Target, the copper resistance protein CopC from Alphaproteobacteria: MNHFLKLLTLVSFGTAVFSQALAHSDIEMTIPDNEAILEEVPETITIHMISKVRLTKVEMQYEDHPIVKIDISEYKKFQKEFTLTIETMGAGIYGIFWRALGQDGHPMNGSFTFTVIE

Starting binder, a nanobody: QVQLVESGGGSVQAGGSLRLSCAASGKLSPGYRVGWFRQAPGKEREGVAALSVASGSTYYADSVKGRFTVSLDNAKNTVYLQMNSLKPEDTALYYCAATPWSFGNWGLGAPWEYWGQGTQVTVSA

Predicted starting complex, target first:
Amino acid sequence: MNHFLKLLTLVSFGTAVFSQALAHSDIEMTIPDNEAILEEVPETITIHMISKVRLTKVEMQYEDHPIVKIDISEYKKFQKEFTLTIETMGAGIYGIFWRALGQDGHPMNGSFTFTVIE
Amino acid sequence: QVQLVESGGGSVQAGGSLRLSCAASGKLSPGYRVGWFRQAPGKEREGVAALSVASGSTYYADSVKGRFTVSLDNAKNTVYLQMNSLKPEDTALYYCAATPWSFGNWGLGAPWEYWGQGTQVTVSA
């Protein structure tokens, strides 16, 4: 009796959370992970998309500095994985914003952050 | 979820000093900014000073540069505002605030998420 009730509760909770997460994700993963806390500034970032896309823009913002464009000229094809060189600015918060087109031409965008501590 | 409680307000004559404290209950992660805002009677709330938890970088309104210093004691989870050379126009209700950093929304003019109740500073001529 108790085990049966516990199983029903877990299934209901998991289903609700899973449905909401799927509605808002075009990213399979990033390196660094979103909201990661690191002790060293990475020289590159990696974006893994769920499906093949063509990147159209990637921007970085370090702390309150002006937003700068990341060079994406190497990536001209539809693909799932992109590794991009970033300028190292030291300890602080790095934000990445990206924009892409799907193979059917629909636009998509997203962002992630990571924080470097001393 | 962050809760903020200010203290250290009071009355002082022009040219004097006060130190405001803001105790945070809850995590001030490296991805946060912390800061101070003020609202004078009949005026809009304005940003005074801010600090990046991760980098320690500080930001000040022009009207307080050189007179005010914001700092963070990570061990005590407490934000300070040292106010020197106070003027009557510094009279206001001072708020401690904290916010996670967000892309494109930075500095004192950006939206801030967590707020204290405020502490009164009164500077008499």

The site is a patch of target strands, including Gln61, Ile93, Gly95 and Phe97, bordered by a loop carrying the acidic Glu63 and Asp64. The nanobody, numbered sequentially rather than by an antibody scheme, starts with CDR3 on the strands, CDR2 at the acidic loop and CDR1 against target Ile37 and Ile117. All structures and outcomes here are computed, and none is measured. Each trial changes the reference, the best design so far, and is compared with it.

Trial 1, Phe103Thr, comes out far behind in the prediction. In the reference this CDR3 ring lies across target Glu59, Met60, Gln61, Ile67, Gly95, Ile96 and Phe97. With threonine, the binder cannot be placed reliably. A short, polar side chain probably cannot cover so broad a patch.

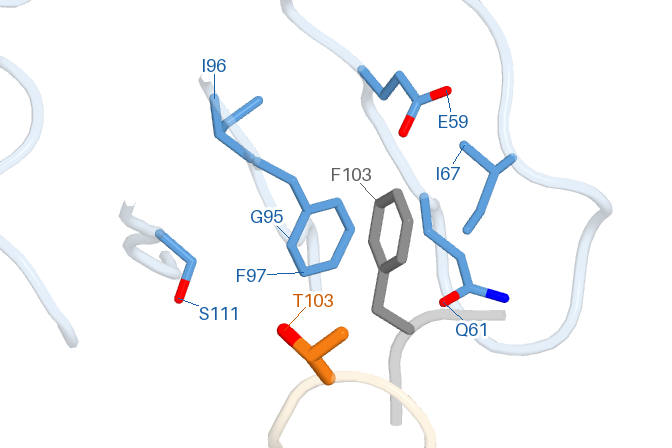
Phe103Thr, with the old side chain gray, the new one orange and target residues, including Gln61, Ile67 and Phe97, blue. Here and below, any dashes link polar atoms that lie close in one sampled model; some don't hold up in repeat predictions, and the text doesn't count them.

Trial 2, Ser52Phe, is predicted to strengthen binding and becomes the reference. This CDR2 position gives up a hydrogen bond to target Glu63 and instead rests against both Glu63 and Asp64. Even acidic residues offer carbon atoms for a ring to lie on, and that wider contact appears to outweigh the lost bond.

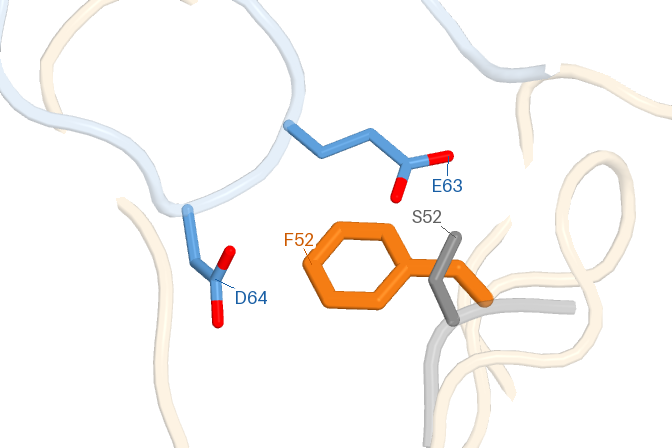
Ser52Phe beside target Glu63 and Asp64.

Trial 3, Gly31Ser, outperforms the reference in silico and is carried forward. Both residues only graze target Ile93 and Thr115, so the contacts do not explain the gain. Serine may steady CDR1, since it allows fewer backbone shapes than glycine.

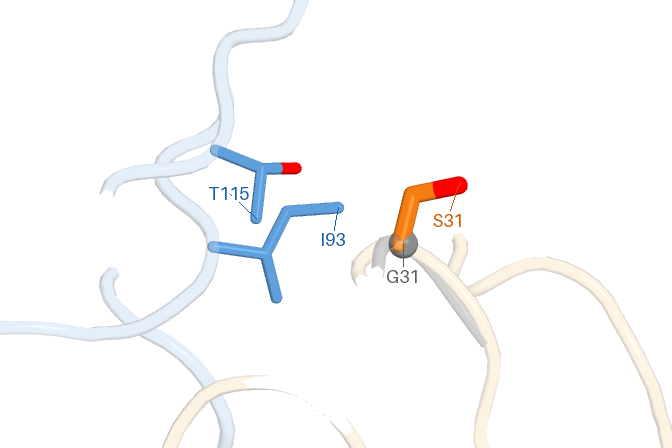
Gly31Ser near target Ile93 and Thr115.

Trial 4, Ser55Ala, is predicted to be very damaging. Removing this CDR2 hydroxyl removes a hydrogen bond to target Glu63, and alanine merely brushes Tyr62, Glu63, Ala91 and Gly92. Binder Trp101 also stops packing against Glu63. With the bond from position 52 already gone, this one may be hard to spare.

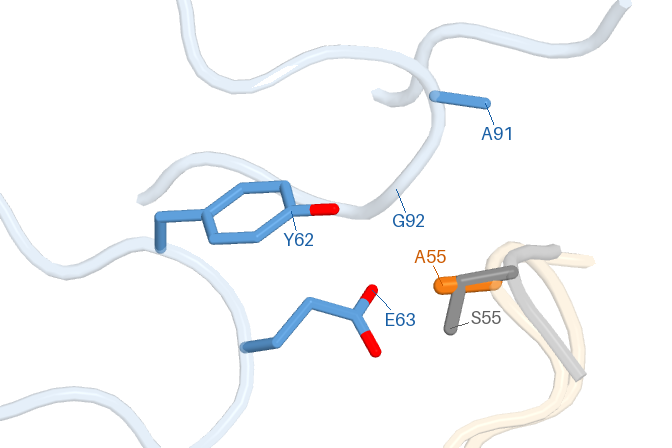
Ser55Ala with target Tyr62, Glu63, Ala91 and Gly92.

In trial 5, Phe52Arg underperforms by a wide margin in silico. The ring's contact with target Glu63 and Asp64 gives way to a complex with no dependable arrangement. Arginine looks like a natural partner for two acids, but this spot seems to suit a flat, rigid ring better than a long, flexible cation.

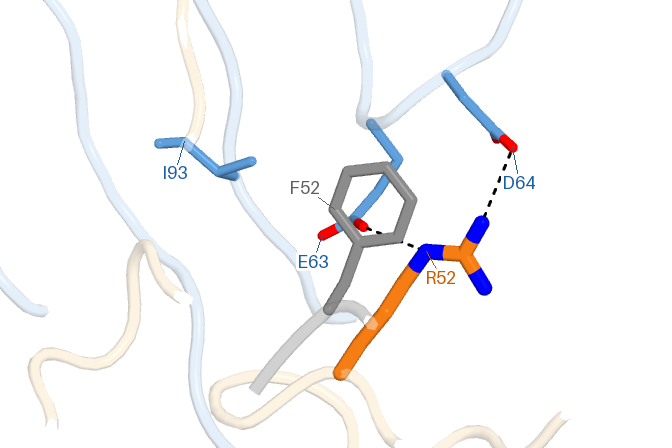
Phe52Arg with target Glu63, Asp64 and Ile93.

Trial 6, Ser55Val, is predicted to weaken binding greatly. Valine makes nonpolar contact with target Ala91 and Gly92, but it cannot hydrogen-bond to Glu63, and binder Ala54 loses its own contact with Gly92. Alanine and valine both lack the hydroxyl, which suggests that it is what position 55 needs.

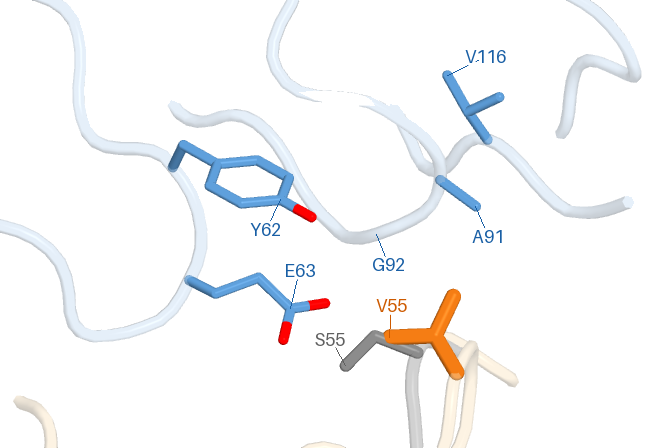
Ser55Val with target residues including Glu63, Ala91 and Gly92.

Trial 7, Tyr32Gly, falls far behind in the prediction, and the variant finds no convincing placement on the target. The tyrosine has no lasting target contact, so no lost interaction accounts for this. It may support the binder's own loops, a job that glycine, with no side chain, could not do.

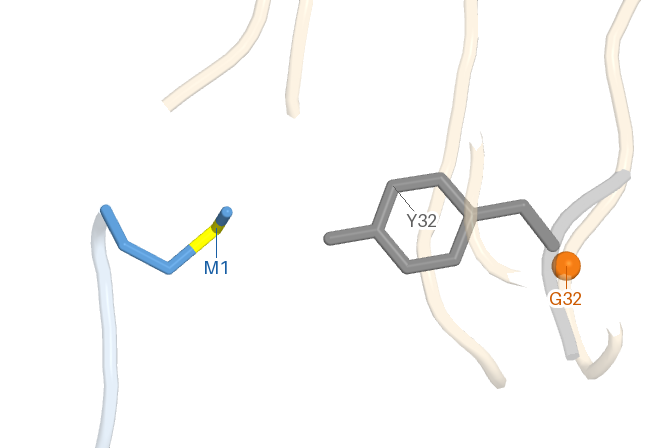
Tyr32Gly, with the variant laid onto the earlier design's pose and target Met1 drawn.

Trial 8, Asn105Tyr, is predicted to be advantageous and is kept. The CDR3 asparagine has no consistent partner, whereas tyrosine lies against target Thr9 and Phe13, and its backbone hydrogen-bonds to Gln61. Elsewhere, binder Arg33 gains a salt bridge to target Asp64, Trp106 bonds to the Asp64 backbone, and Phe52 reaches target Ile93. The benefit may come from this general tightening as much as from the ring's own contacts.

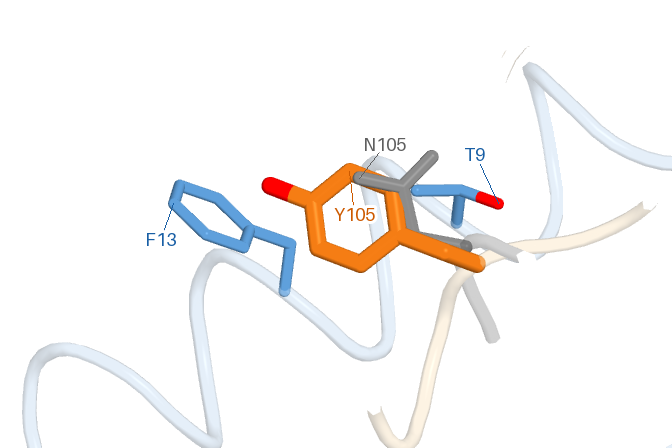
Asn105Tyr near target Thr9 and Phe13, with the old binder laid onto the new pose.

Trial 9, Phe103Leu, is far inferior by the score. Leucine still meets target Gln61, Gly95 and Phe97, but loses Glu59, Met60, Ile67 and Ile96, and the binder shifts on the target. Taken with the threonine result, this suggests that the patch needs the breadth of an aromatic ring, and that being hydrophobic is not enough.

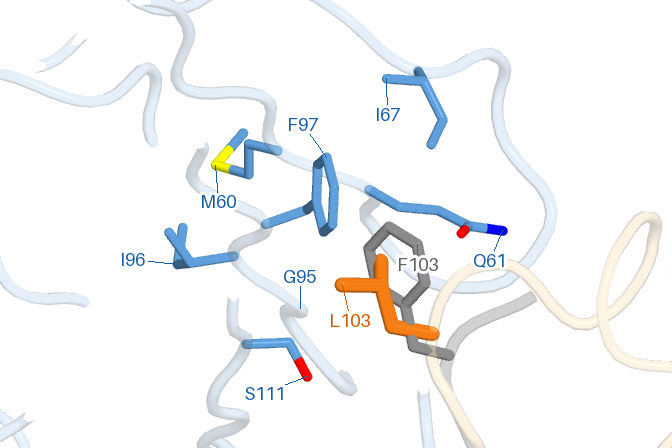
Phe103Leu among target residues including Gln61, Ile67, Gly95 and Phe97.

Trial 10, Pro100Arg, comes out about level in the prediction, so the reference stays. The CDR3 proline makes no regular contact with the target, and arginine only skims target Glu35. The charges are complementary, but so slight an encounter apparently adds little.

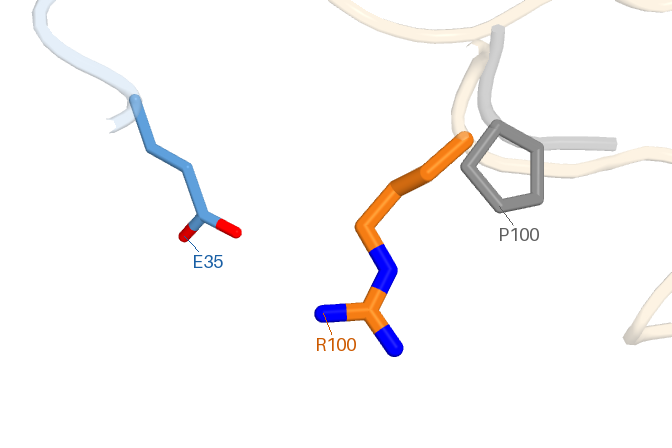
Pro100Arg near target Glu35.

Trial 11, Arg33Lys + Ser102Gln, comes out ahead in the prediction, and both changes are carried forward. Lysine in CDR1 keeps the salt bridge to target Asp64, while glutamine in CDR3 lightly touches target Gln61, where serine had no steady partner. Binder Trp101 gains a hydrogen bond to Asp64 and loses contact with target Thr113. Neither change is tested alone, so the credit cannot be divided.

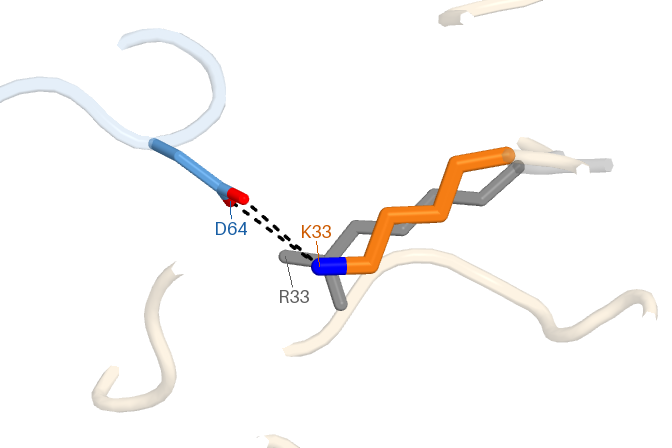
The Arg33Lys change beside target Asp64.

Trial 12, Tyr105Trp, is predicted to weaken binding. The backbone hydrogen bond to target Gln61 disappears, leaving only glancing contact with Gln61 and Asp64. Binder Trp106 also comes off Gln61, although Trp101 regains Thr113. Tyrosine forms this backbone bond where neither asparagine nor tryptophan does, so its shape may be what seats this stretch of CDR3.

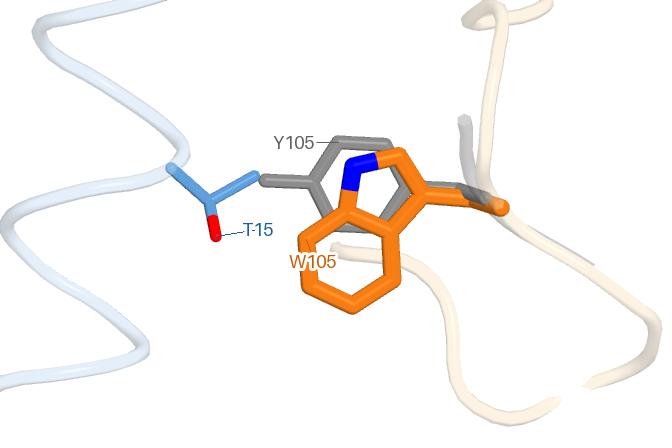
Tyr105Trp with target Thr15, the old binder laid onto the new pose.

In trial 13, Pro30Ile + Ser31Ala underperforms in silico. Isoleucine keeps proline's contacts with target Ile37 and Ile117 and adds Thr115, while alanine, like serine, sits just within reach of Ile93 and Thr115. The contacts offer no reason for the decline. Losing proline's rigidity or serine's hydroxyl could matter, but the pair does not separate them.

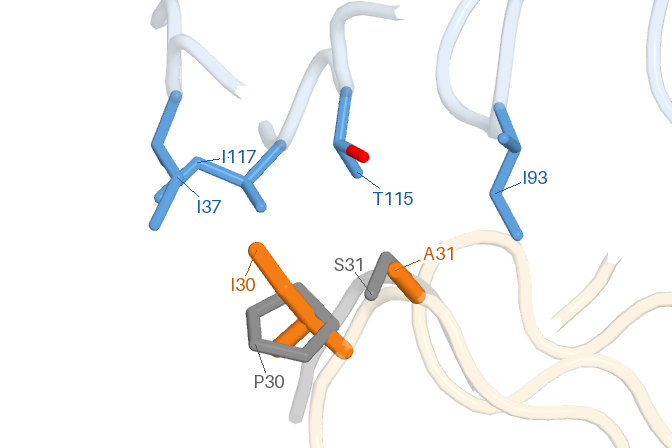
Pro30Ile + Ser31Ala with target Ile37, Ile93, Thr115 and Ile117.

Trial 14, Gly107Arg, is predicted to be tolerated, without a clear gain, and is not kept. Either residue hydrogen-bonds to target Asp64 through its backbone, and arginine adds no salt bridge. Binder Lys33 and Trp101 lose their bonds to Asp64, while Trp101 picks up Thr113. The extra positive charge seems only to rearrange the contacts.

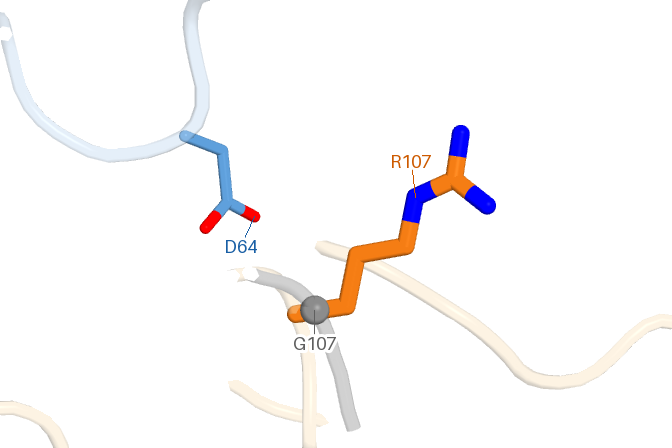
Gly107Arg beside target Asp64.

Trial 15, Pro100Arg again, is superior by the score and becomes the reference. Where proline has no steady contact, arginine now lies against target Glu35 and forms a salt bridge with it. Binder Trp101 gives up hydrogen bonds to Asp64 and the Glu63 backbone, along with contact with target Tyr94. The only difference from trial 10 is the presence of Lys33 and Gln102, which may let the arginine reach its partner. A neutral change can be worth retesting once its surroundings differ.

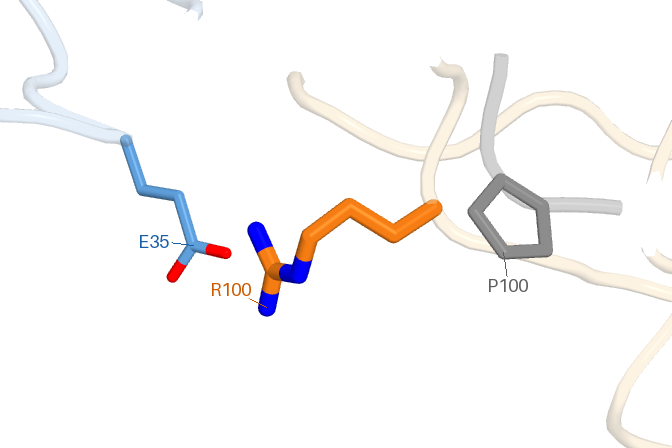
Pro100Arg beside target Glu35.

Trial 16, Trp101Val, is predicted to be severely damaging. The CDR3 tryptophan spans target Gln61, Glu63, Ile93, Gly95 and Thr113, whereas valine holds only Ile93. The binder moves, and its Phe103 picks up target Ile93, Tyr94 and Thr113. Binder Phe52 loses Ile93, and Arg100 loses Glu35 altogether. The large ring probably fixes the position on which these other contacts depend.

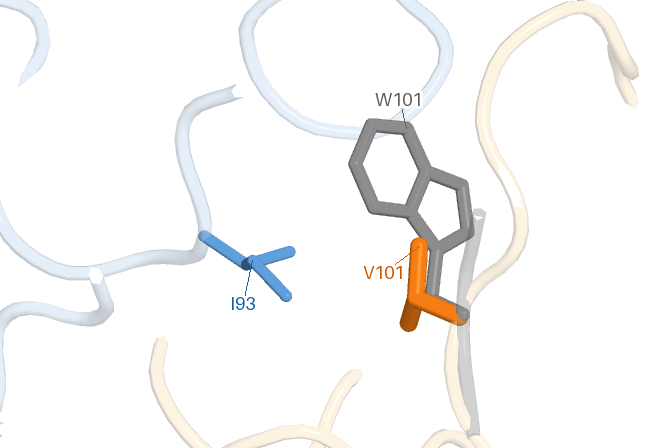
Trp101Val near target Ile93, with the old binder laid onto the new pose.

The best design overall is that of trial 15, carrying Gly31Ser + Arg33Lys + Ser52Phe + Pro100Arg + Ser102Gln + Asn105Tyr. It comes out far ahead of the start in the prediction, and its interface is modelled with confidence. In that model, binder Ser31 hydrogen-bonds to target Thr115, and Tyr105 keeps its backbone bond to Gln61 but not its contacts with Thr9 and Phe13.

Final sequence: QVQLVESGGGSVQAGGSLRLSCAASGKLSPSYKVGWFRQAPGKEREGVAALFVASGSTYYADSVKGRFTVSLDNAKNTVYLQMNSLKPEDTALYYCAATRWQFGYWGLGAPWEYWGQGTQVTVSA

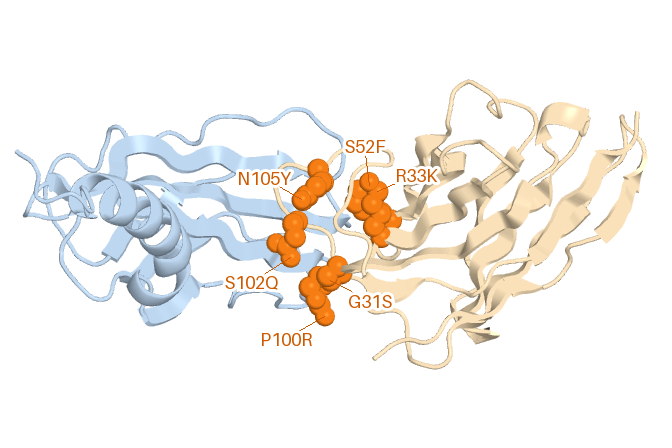
The whole final complex, with the target pale blue, the binder pale orange and side chains that differ from the start as orange spheres.

Against this target, the predictions favor two broad aromatic side chains on the strands: binder Trp101 over target Gln61, Ile93, Gly95 and Thr113, and Phe103 over the patch that includes Ile67 and Phe97. At the acidic loop they favor a ring at binder position 52, a serine hydroxyl at 55 for target Glu63, and a positive side chain at 33 for target Asp64. The backbone of binder residues 104, 105 and 107 bonds to target Gln61 and Asp64, with tyrosine preferred at 105 and Trp106 packed alongside. At the edge, they favor binder Pro30 against target Ile37 and Ile117, serine at 31, and arginine at 100 for target Glu35 when Lys33 and Gln102 are present.

The predictions argue against smaller side chains at 101 or 103, nonpolar ones at 55, tryptophan at 105, and glycine in place of Tyr32, even though that residue makes no steady target contact. They also give no support to adding positive charge simply because acids are near: arginine is very costly at 52 and brings nothing at 107, while at 100 it helps only in the model where it forms a salt bridge.